Student: A tryptophan stands out at this site, on a helix near an aspartate and a methionine, with a strand phenylalanine and some loops completing the surface. The target is an AraC effector-binding domain-containing protein from Actinomycetes, and the binder is a nanobody.

Target: MTDTPDPSYLHAEPRTAVEFLEITRVPTVVRKMTDHPMSDMAAVFDSTFTALFPLLEVEGIKPVGPAFSLHHRMPTETSTFEVGVPVDRLLAEAVTTDSGVVLESSSLPGGSIATVSHLGPYDDLGEAWDEFTGRVMDGGAAPQLPFWEVYVTEPGPGADPASMRTDLYTMVGD

Starting nanobody: DVQLQESGGGLVQAGGSLRLSCAASGSITEFYEAGWWRQAPGKEREFVARIGLGGSKKLADSVKGRFTISIDSAENTLALQMNRLKPEDTAVYYCFAESEDKYWGQGTQVTVSS

Co-folded model of the target and the binder:
Amino acid sequence: MTDTPDPSYLHAEPRTAVEFLEITRVPTVVRKMTDHPMSDMAAVFDSTFTALFPLLEVEGIKPVGPAFSLHHRMPTETSTFEVGVPVDRLLAEAVTTDSGVVLESSSLPGGSIATVSHLGPYDDLGEAWDEFTGRVMDGGAAPQLPFWEVYVTEPGPGADPASMRTDLYTMVGD
Amino acid sequence: DVQLQESGGGLVQAGGSLRLSCAASGSITEFYEAGWWRQAPGKEREFVARIGLGGSKKLADSVKGRFTISIDSAENTLALQMNRLKPEDTAVYYCFAESEDKYWGQGTQVTVSS
Repeated sequence: MTDTPDPSYLHAEPRTAVEFLEITRVPTVVRKMTDHPMSDMAAVFDSTFTALFPLLEVEGIKPVGPAFSLHHRMPTETSTFEVGVPVDRLLAEAVTTDSGVVLESSSLPGGSIATVSHLGPYDDLGEAWDEFTGRVMDGGAAPQLPFWEVYVTEPGPGADPASMRTDLYTMVGD
Repeated sequence: DVQLQESGGGLVQAGGSLRLSCAASGSITEFYEAGWWRQAPGKEREFVARIGLGGSKKLADSVKGRFTISIDSAENTLALQMNRLKPEDTAVYYCFAESEDKYWGQGTQVTVSS
């Protein structure tokens, strides 16, 4: 049995303080959305993963980390973003699934990043991002696009909101 | 360089409303933060509202429930809707955006009469 190494941005333990890392580019399989309503994110996630995991199984491609969303700009009522998982091997070409979802190869960026773990409910992510970017700037760095969230825990019926973990990532520059 | 231009200021009676707009020469959504600050005569500039990464919106306690911040991507403008205005809201309002550098508008006067 051969395990693929975890992506360099992942860490088993939550990061309770902001950490600055140098990471490598990570191959992904994603659905891309352009100027799509943020109010529709739950539906985008549900339809994307309903299509994604069967495709990866058929293709013999292994997810190597939790689901993420990566944003190419500051969200407004809409955003331009990617939803998917990191993978051990890319798709050869884009696939339109039976449900009409288009899945394709992409990547999470390599380079200098800042990261922190948010422990708590999704409703607090806005405040978490605000605190996170403030602490990045206090550390002497400037947040840059893109940014992404990694959903380490999956929500479900009866899930304890206090035990939820979402890891936050932003590119940084001087 | 990015240039920011405020509009929509003016004189309004207490209880009234105004909508401020900030036009940018570059794309506002490419910043990690955009917002509004204000400065009343003889006072330091104070925070009013911002939008940041992750789609977060934050408003100062003094304006929560009365002011709303938004970005119109199609118009490439940052907006501040100000309702139920009070005389203490009288100030010059400045548009602000930040990426690697900080950018400020020249300000627009809001005067709220009793």

How should I read the swaps made to it?

Tutor: All structures and changes in binding here come from computation, not experiment. Each step alters the nanobody and is compared with the reference, the best design so far. Numbering runs sequentially along each chain, without an antibody scheme.

Student: The first step is L53T in CDR2. The leucine rests against the target's W129, T133 and F147. What does threonine do there?

Tutor: The modelled interface deteriorates sharply, and the starting design remains the reference. The nanobody can no longer be placed with confidence, so there are no new contacts to read. Threonine is shorter and more polar, and probably cannot cover that aromatic patch.

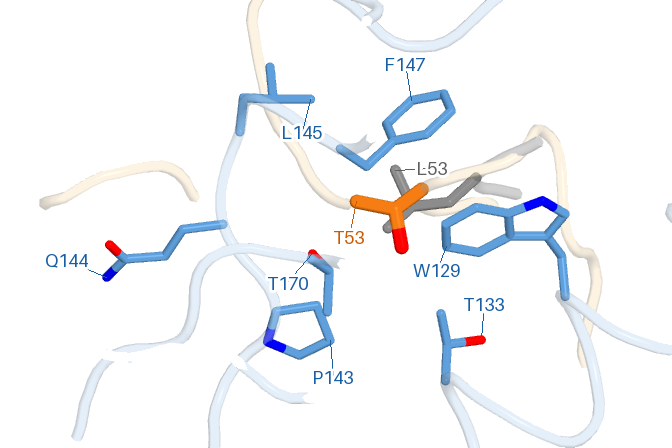
The L53T swap near W129, T133 and F147, with the old side chain in gray, the new one in orange and target residues in blue. Here and below, any dashes link polar atoms that lie close in one sampled model; a bond that most other predictions lack is treated as absent in the text.

Student: What about E33M in CDR1 together with G55F in CDR2? The glutamate only grazes the target's M74, and the glycine its P75.

Tutor: The calculation favors the pair, which becomes the reference. M33 now lies against the target's helical M137, and F55 against its loop residues P75 and T76. Both add nonpolar contact where there was little, a plausible source of the gain, though neither can be credited alone.

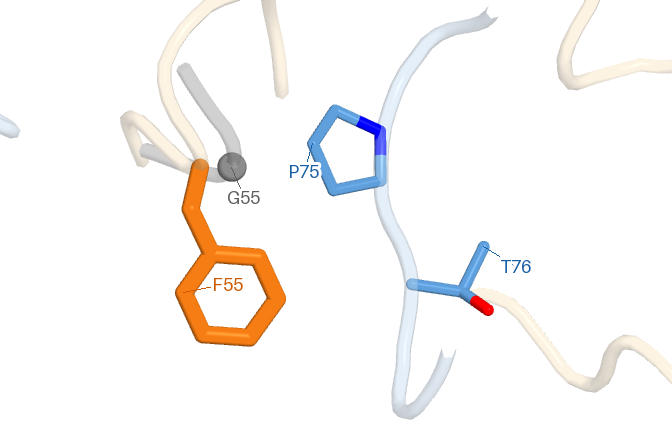
The G55F swap beside target residues P75 and T76.

Student: G54F makes the same substitution one position earlier. That glycine has faint contact with the target's P75, G126, W129 and F147. How does it fare?

Tutor: It is strongly disfavored and is dropped, with no reliable binding arrangement predicted. A glycine so closely surrounded may leave no room for a ring, or the loop may need a backbone shape that glycine adopts most easily.

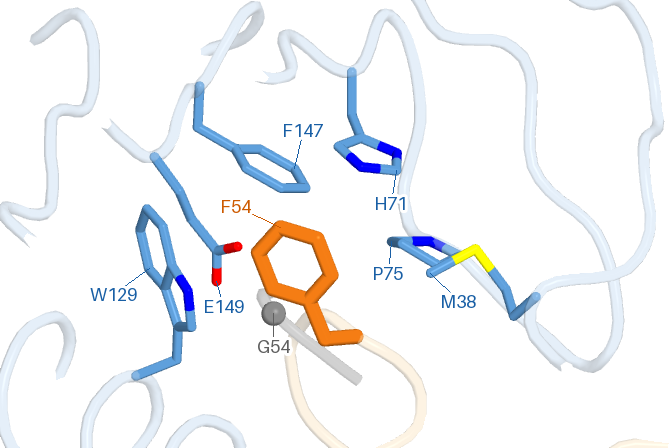
The G54F swap among target residues including P75, W129 and F147.

Student: Next come Y32E in CDR1 and L53F. The tyrosine contacts the target's M137 and P143, and the leucine its W129, T133 and F147.

Tutor: The modelled interface deteriorates, so neither is kept. F53 retains the leucine's partners and also reaches the target's P143, Q144 and L145, while E32 keeps P143 but loses M137. Trading a ring for a charge beside nonpolar residues could be the cost, or F53 could be too bulky. The step cannot separate them, but a wider spread of contacts evidently guarantees nothing.

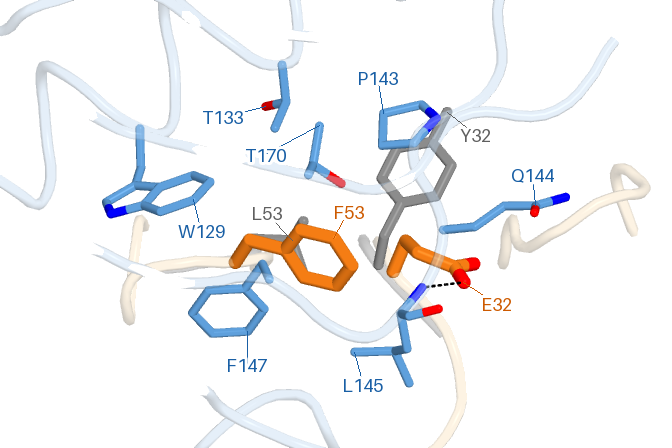
The Y32E and L53F swaps, with target residues including W129, T133, P143 and F147.

Student: And Y32F alone, starting from the same tyrosine against the target's M137 and P143?

Tutor: Here the modelled interface improves, and F32 joins the reference. The ring keeps the same partners, so the contacts do not explain the gain. Perhaps this nonpolar spot suits a ring with no hydroxyl to strip of water.

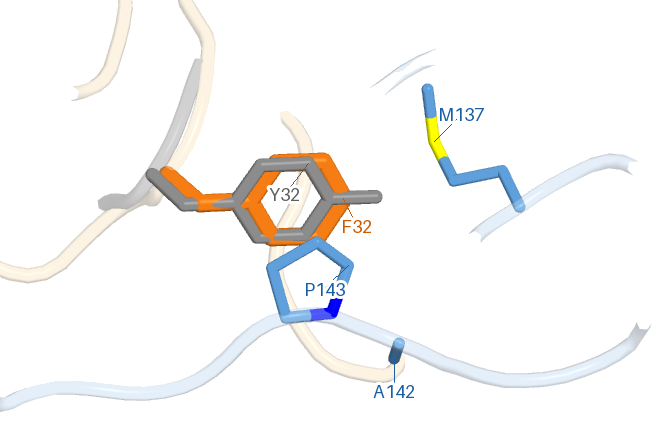
The Y32F swap next to target residues M137, A142 and P143.

Student: In CDR2, K58 currently forms a salt bridge with the target's E127 and leans on its D130. What happens with K58R?

Tutor: The calculation is essentially indifferent, and the reference keeps lysine. Arginine lies against D130 and makes its salt bridge there instead. One acidic partner replaces another, which may be an even trade.

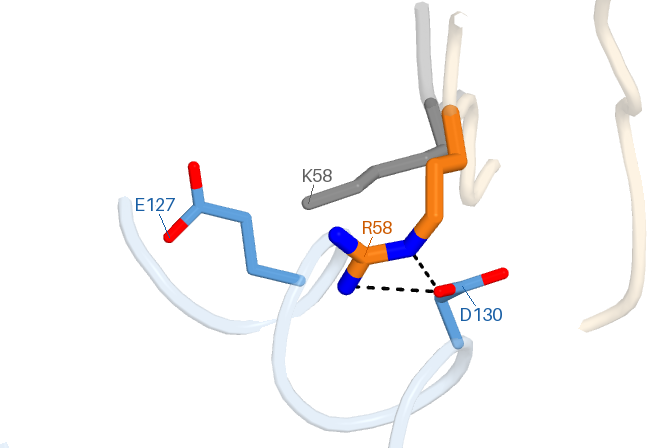
The K58R swap with target residues E127 and D130.

Student: L53K puts a long, charged side chain where leucine meets the target's W129, T133 and F147. What is predicted?

Tutor: A large deterioration, with no trustworthy placement of the nanobody, so leucine stays. Lysine has the reach that threonine lacks, but it would bring a charge onto a largely nonpolar patch. The two results suggest that this position needs hydrophobic bulk.

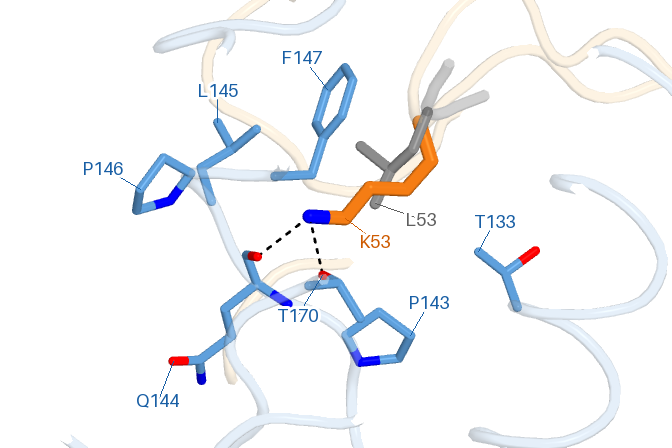
The L53K swap near target residues including T133, L145 and F147.

Student: How about F31T in CDR1? The phenylalanine just brushes the target's M74.

Tutor: This swap is favored and carried forward. Threonine brushes M74 just as lightly, so the contacts offer no explanation. A large hydrophobic ring with little to cover may simply be unnecessary, or threonine may suit the loop's shape better.

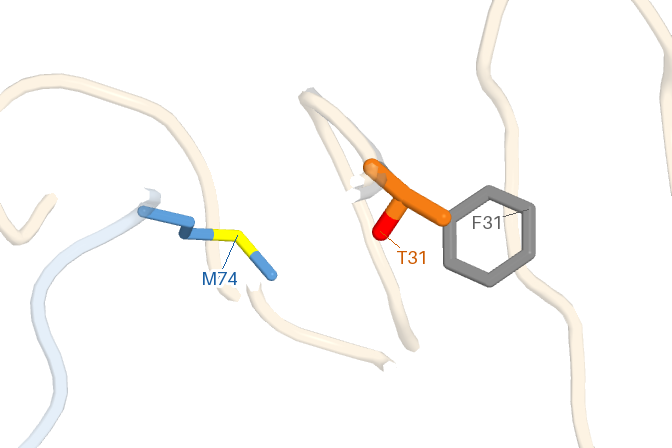
The F31T swap beside target residue M74.

Student: R50 in CDR2 makes a salt bridge with the target's D130. What does R50Y do?

Tutor: The modelled interface deteriorates badly, and arginine is retained. Tyrosine forms a hydrogen bond to D130, and the binder's K58 picks up a salt bridge to it. Elsewhere, the binder's F32 gains the target's A142 but loses T133, L53 gains T133, and M33 loses M137. The likely reading is that neither a neutral hydrogen bond nor another charge nearby replaces the arginine's pairing, although those shifts may contribute.

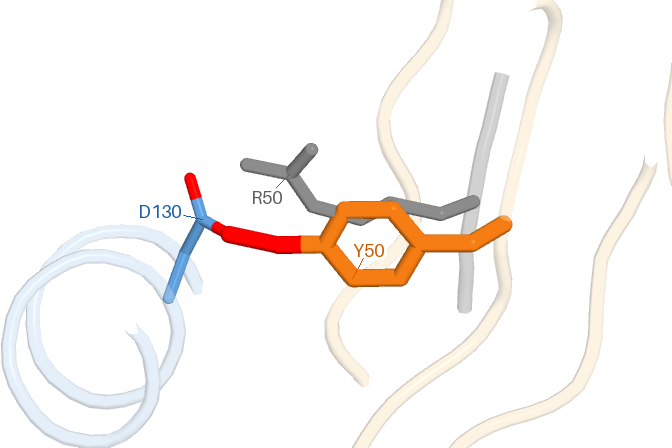
The R50Y swap facing target residue D130.

Student: G52L, also in CDR2, replaces a glycine that skims the target's M74 and P75. How does that come out?

Tutor: The calculation disfavors it heavily and finds no dependable pose, so the reference stands. As at position 54, the loop probably needs glycine's small size or backbone freedom. Light contact does not necessarily mean spare room.

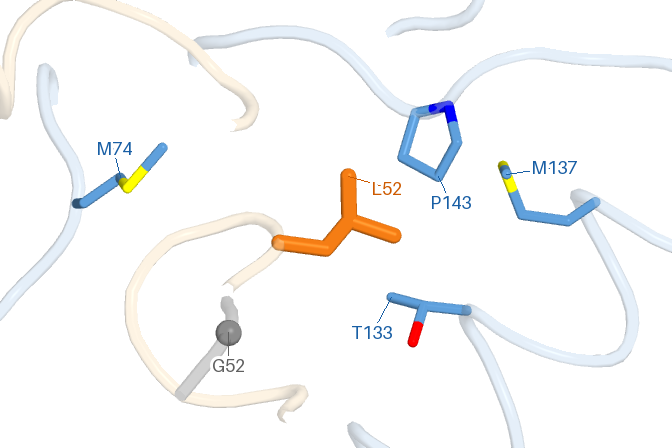
The G52L swap amid target residues M74, T133, M137 and P143.

Student: M33Q changes the methionine that lies against the target's M137. What follows?

Tutor: The modelled interface improves, and Q33 enters the reference. Glutamine makes only slight contact with the target's M74 and M137, so tighter packing is not the explanation. A neutral, polar side chain may suit a partly exposed position. It also suggests that methionine's contact with M137 is dispensable.

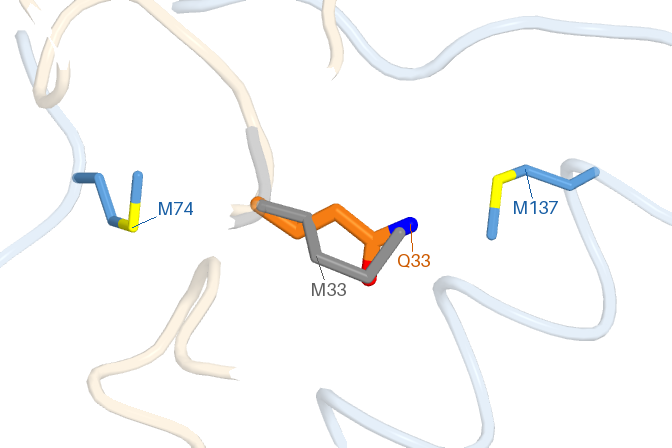
The M33Q swap near target residues M74 and M137.

Student: F32 now sits against the target's T133, M137 and P143. What about F32P?

Tutor: That is disfavored by a wide margin, and F32 stays. Proline touches the target's P143 and Q144 but gives up T133 and M137, while the binder's L53 gains T133 and L145. The ring's span between helix and loop seems to matter, and proline may also distort CDR1.

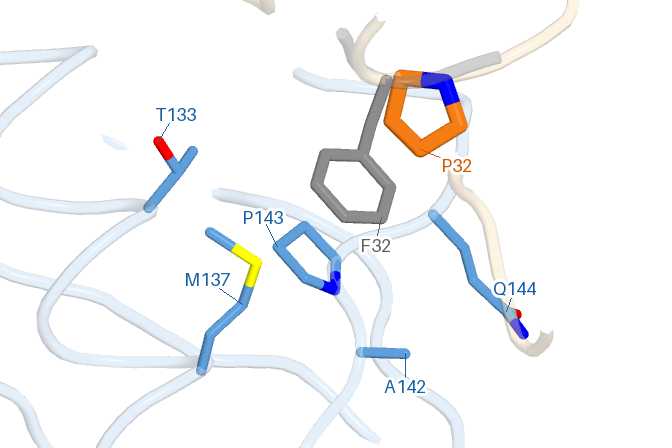
The F32P swap with target residues including T133, M137, P143 and Q144.

Student: Suppose Q33L and K58R come together. The glutamine lightly touches the target's M74 and M137, and the lysine by now only grazes its D130.

Tutor: The modelled interface deteriorates greatly, and both swaps are discarded. L33 keeps only a faint contact with M74, whereas R58 lies against D130 and forms a salt bridge with it. That bridge does not rescue the pair, and this step alone cannot assign the loss.

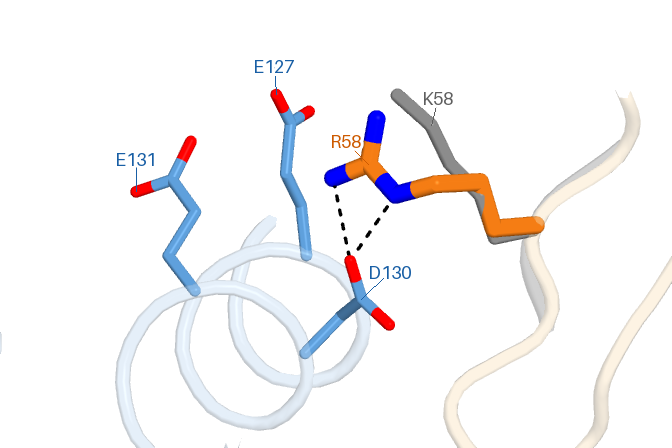
The K58R swap, made alongside Q33L, with target residues E127, D130 and E131.

Student: Then what does K58R do by itself on this reference, where lysine grazes the target's D130?

Tutor: The modelled interface is about as good as before, so lysine remains. Arginine makes the same contact and salt bridge with D130, perhaps adding little because the binder's R50 already pairs with it. This points to Q33L as the cause of the preceding loss. Leucine's branched shape may fit poorly where the slimmer methionine and glutamine are accommodated.

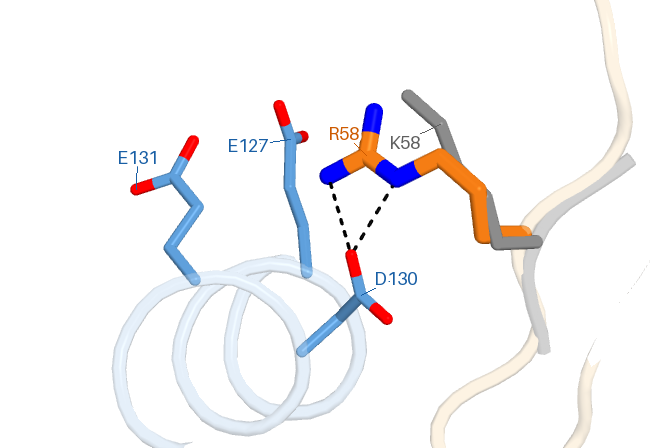
The K58R swap alone, with target residues E127, D130 and E131.

Student: What about A34S in CDR1 with S56D in CDR2? The alanine has marginal contact with the target's M74, and the serine rests on its G126 and D130.

Tutor: The pair is strongly disfavored and is not kept, as the prediction settles on no credible complex. Aspartate would sit near the target's acidic E127 and D130, so repulsion is plausible. Serine at 34 might also disturb the nanobody's own packing, and the two effects cannot be separated.

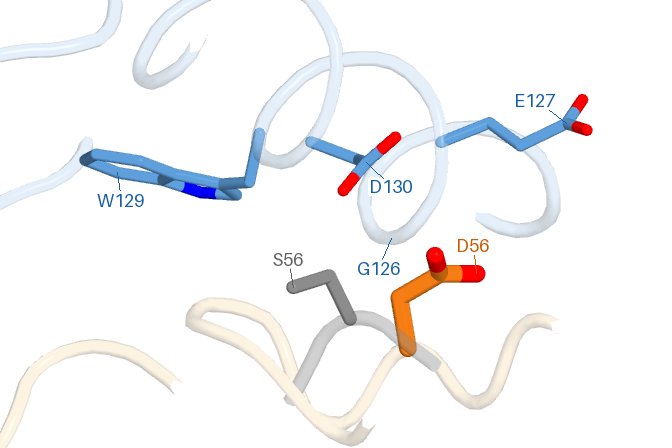
The S56D swap, made alongside A34S, near target residues G126, E127, W129 and D130.

Student: Which design comes out best overall?

Tutor: The one carrying F31T, Y32F, E33Q and G55F. The calculation favors it far above the start, and its interface is predicted with confidence.

Final nanobody: DVQLQESGGGLVQAGGSLRLSCAASGSITETFQAGWWRQAPGKEREFVARIGLGFSKKLADSVKGRFTISIDSAENTLALQMNRLKPEDTAVYYCFAESEDKYWGQGTQVTVSS

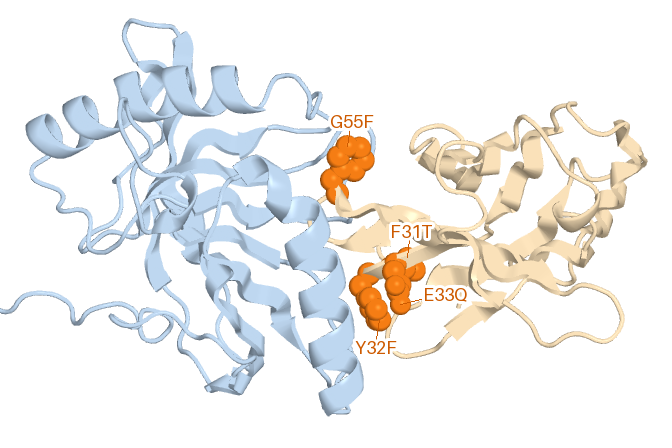
The whole final complex, with the target in pale blue, the nanobody in pale orange and side chains that differ from the start as orange spheres.

Student: So what does this target want from a binder?

Tutor: The predictions favor leucine at binder position 53 against the target's W129 and F147, phenylalanine at 32 across its T133, M137 and P143, and arginine at 50 paired with its D130. Around these, they favor glycine at 52 and 54, threonine at 31 and glutamine at 33, with lysine or arginine equally acceptable at 58. The binder's F55 covers the target's P75, T76 and E77, though its benefit is never isolated.

Other modelled contacts go untested. The binder's T29 meets the target's R73 and makes a backbone hydrogen bond with M74, framework I71 lies against M74 and T76, framework S73 hydrogen-bonds to T76, and E100 in CDR3 hydrogen-bonds to Q144.

The predictions argue against a small polar or charged side chain at binder position 53, bulk at 52 or 54, proline at 32 and tyrosine at 50. With less certainty, because they appear only in paired swaps, they also discourage leucine at 33 and an acidic side chain at 32 or 56.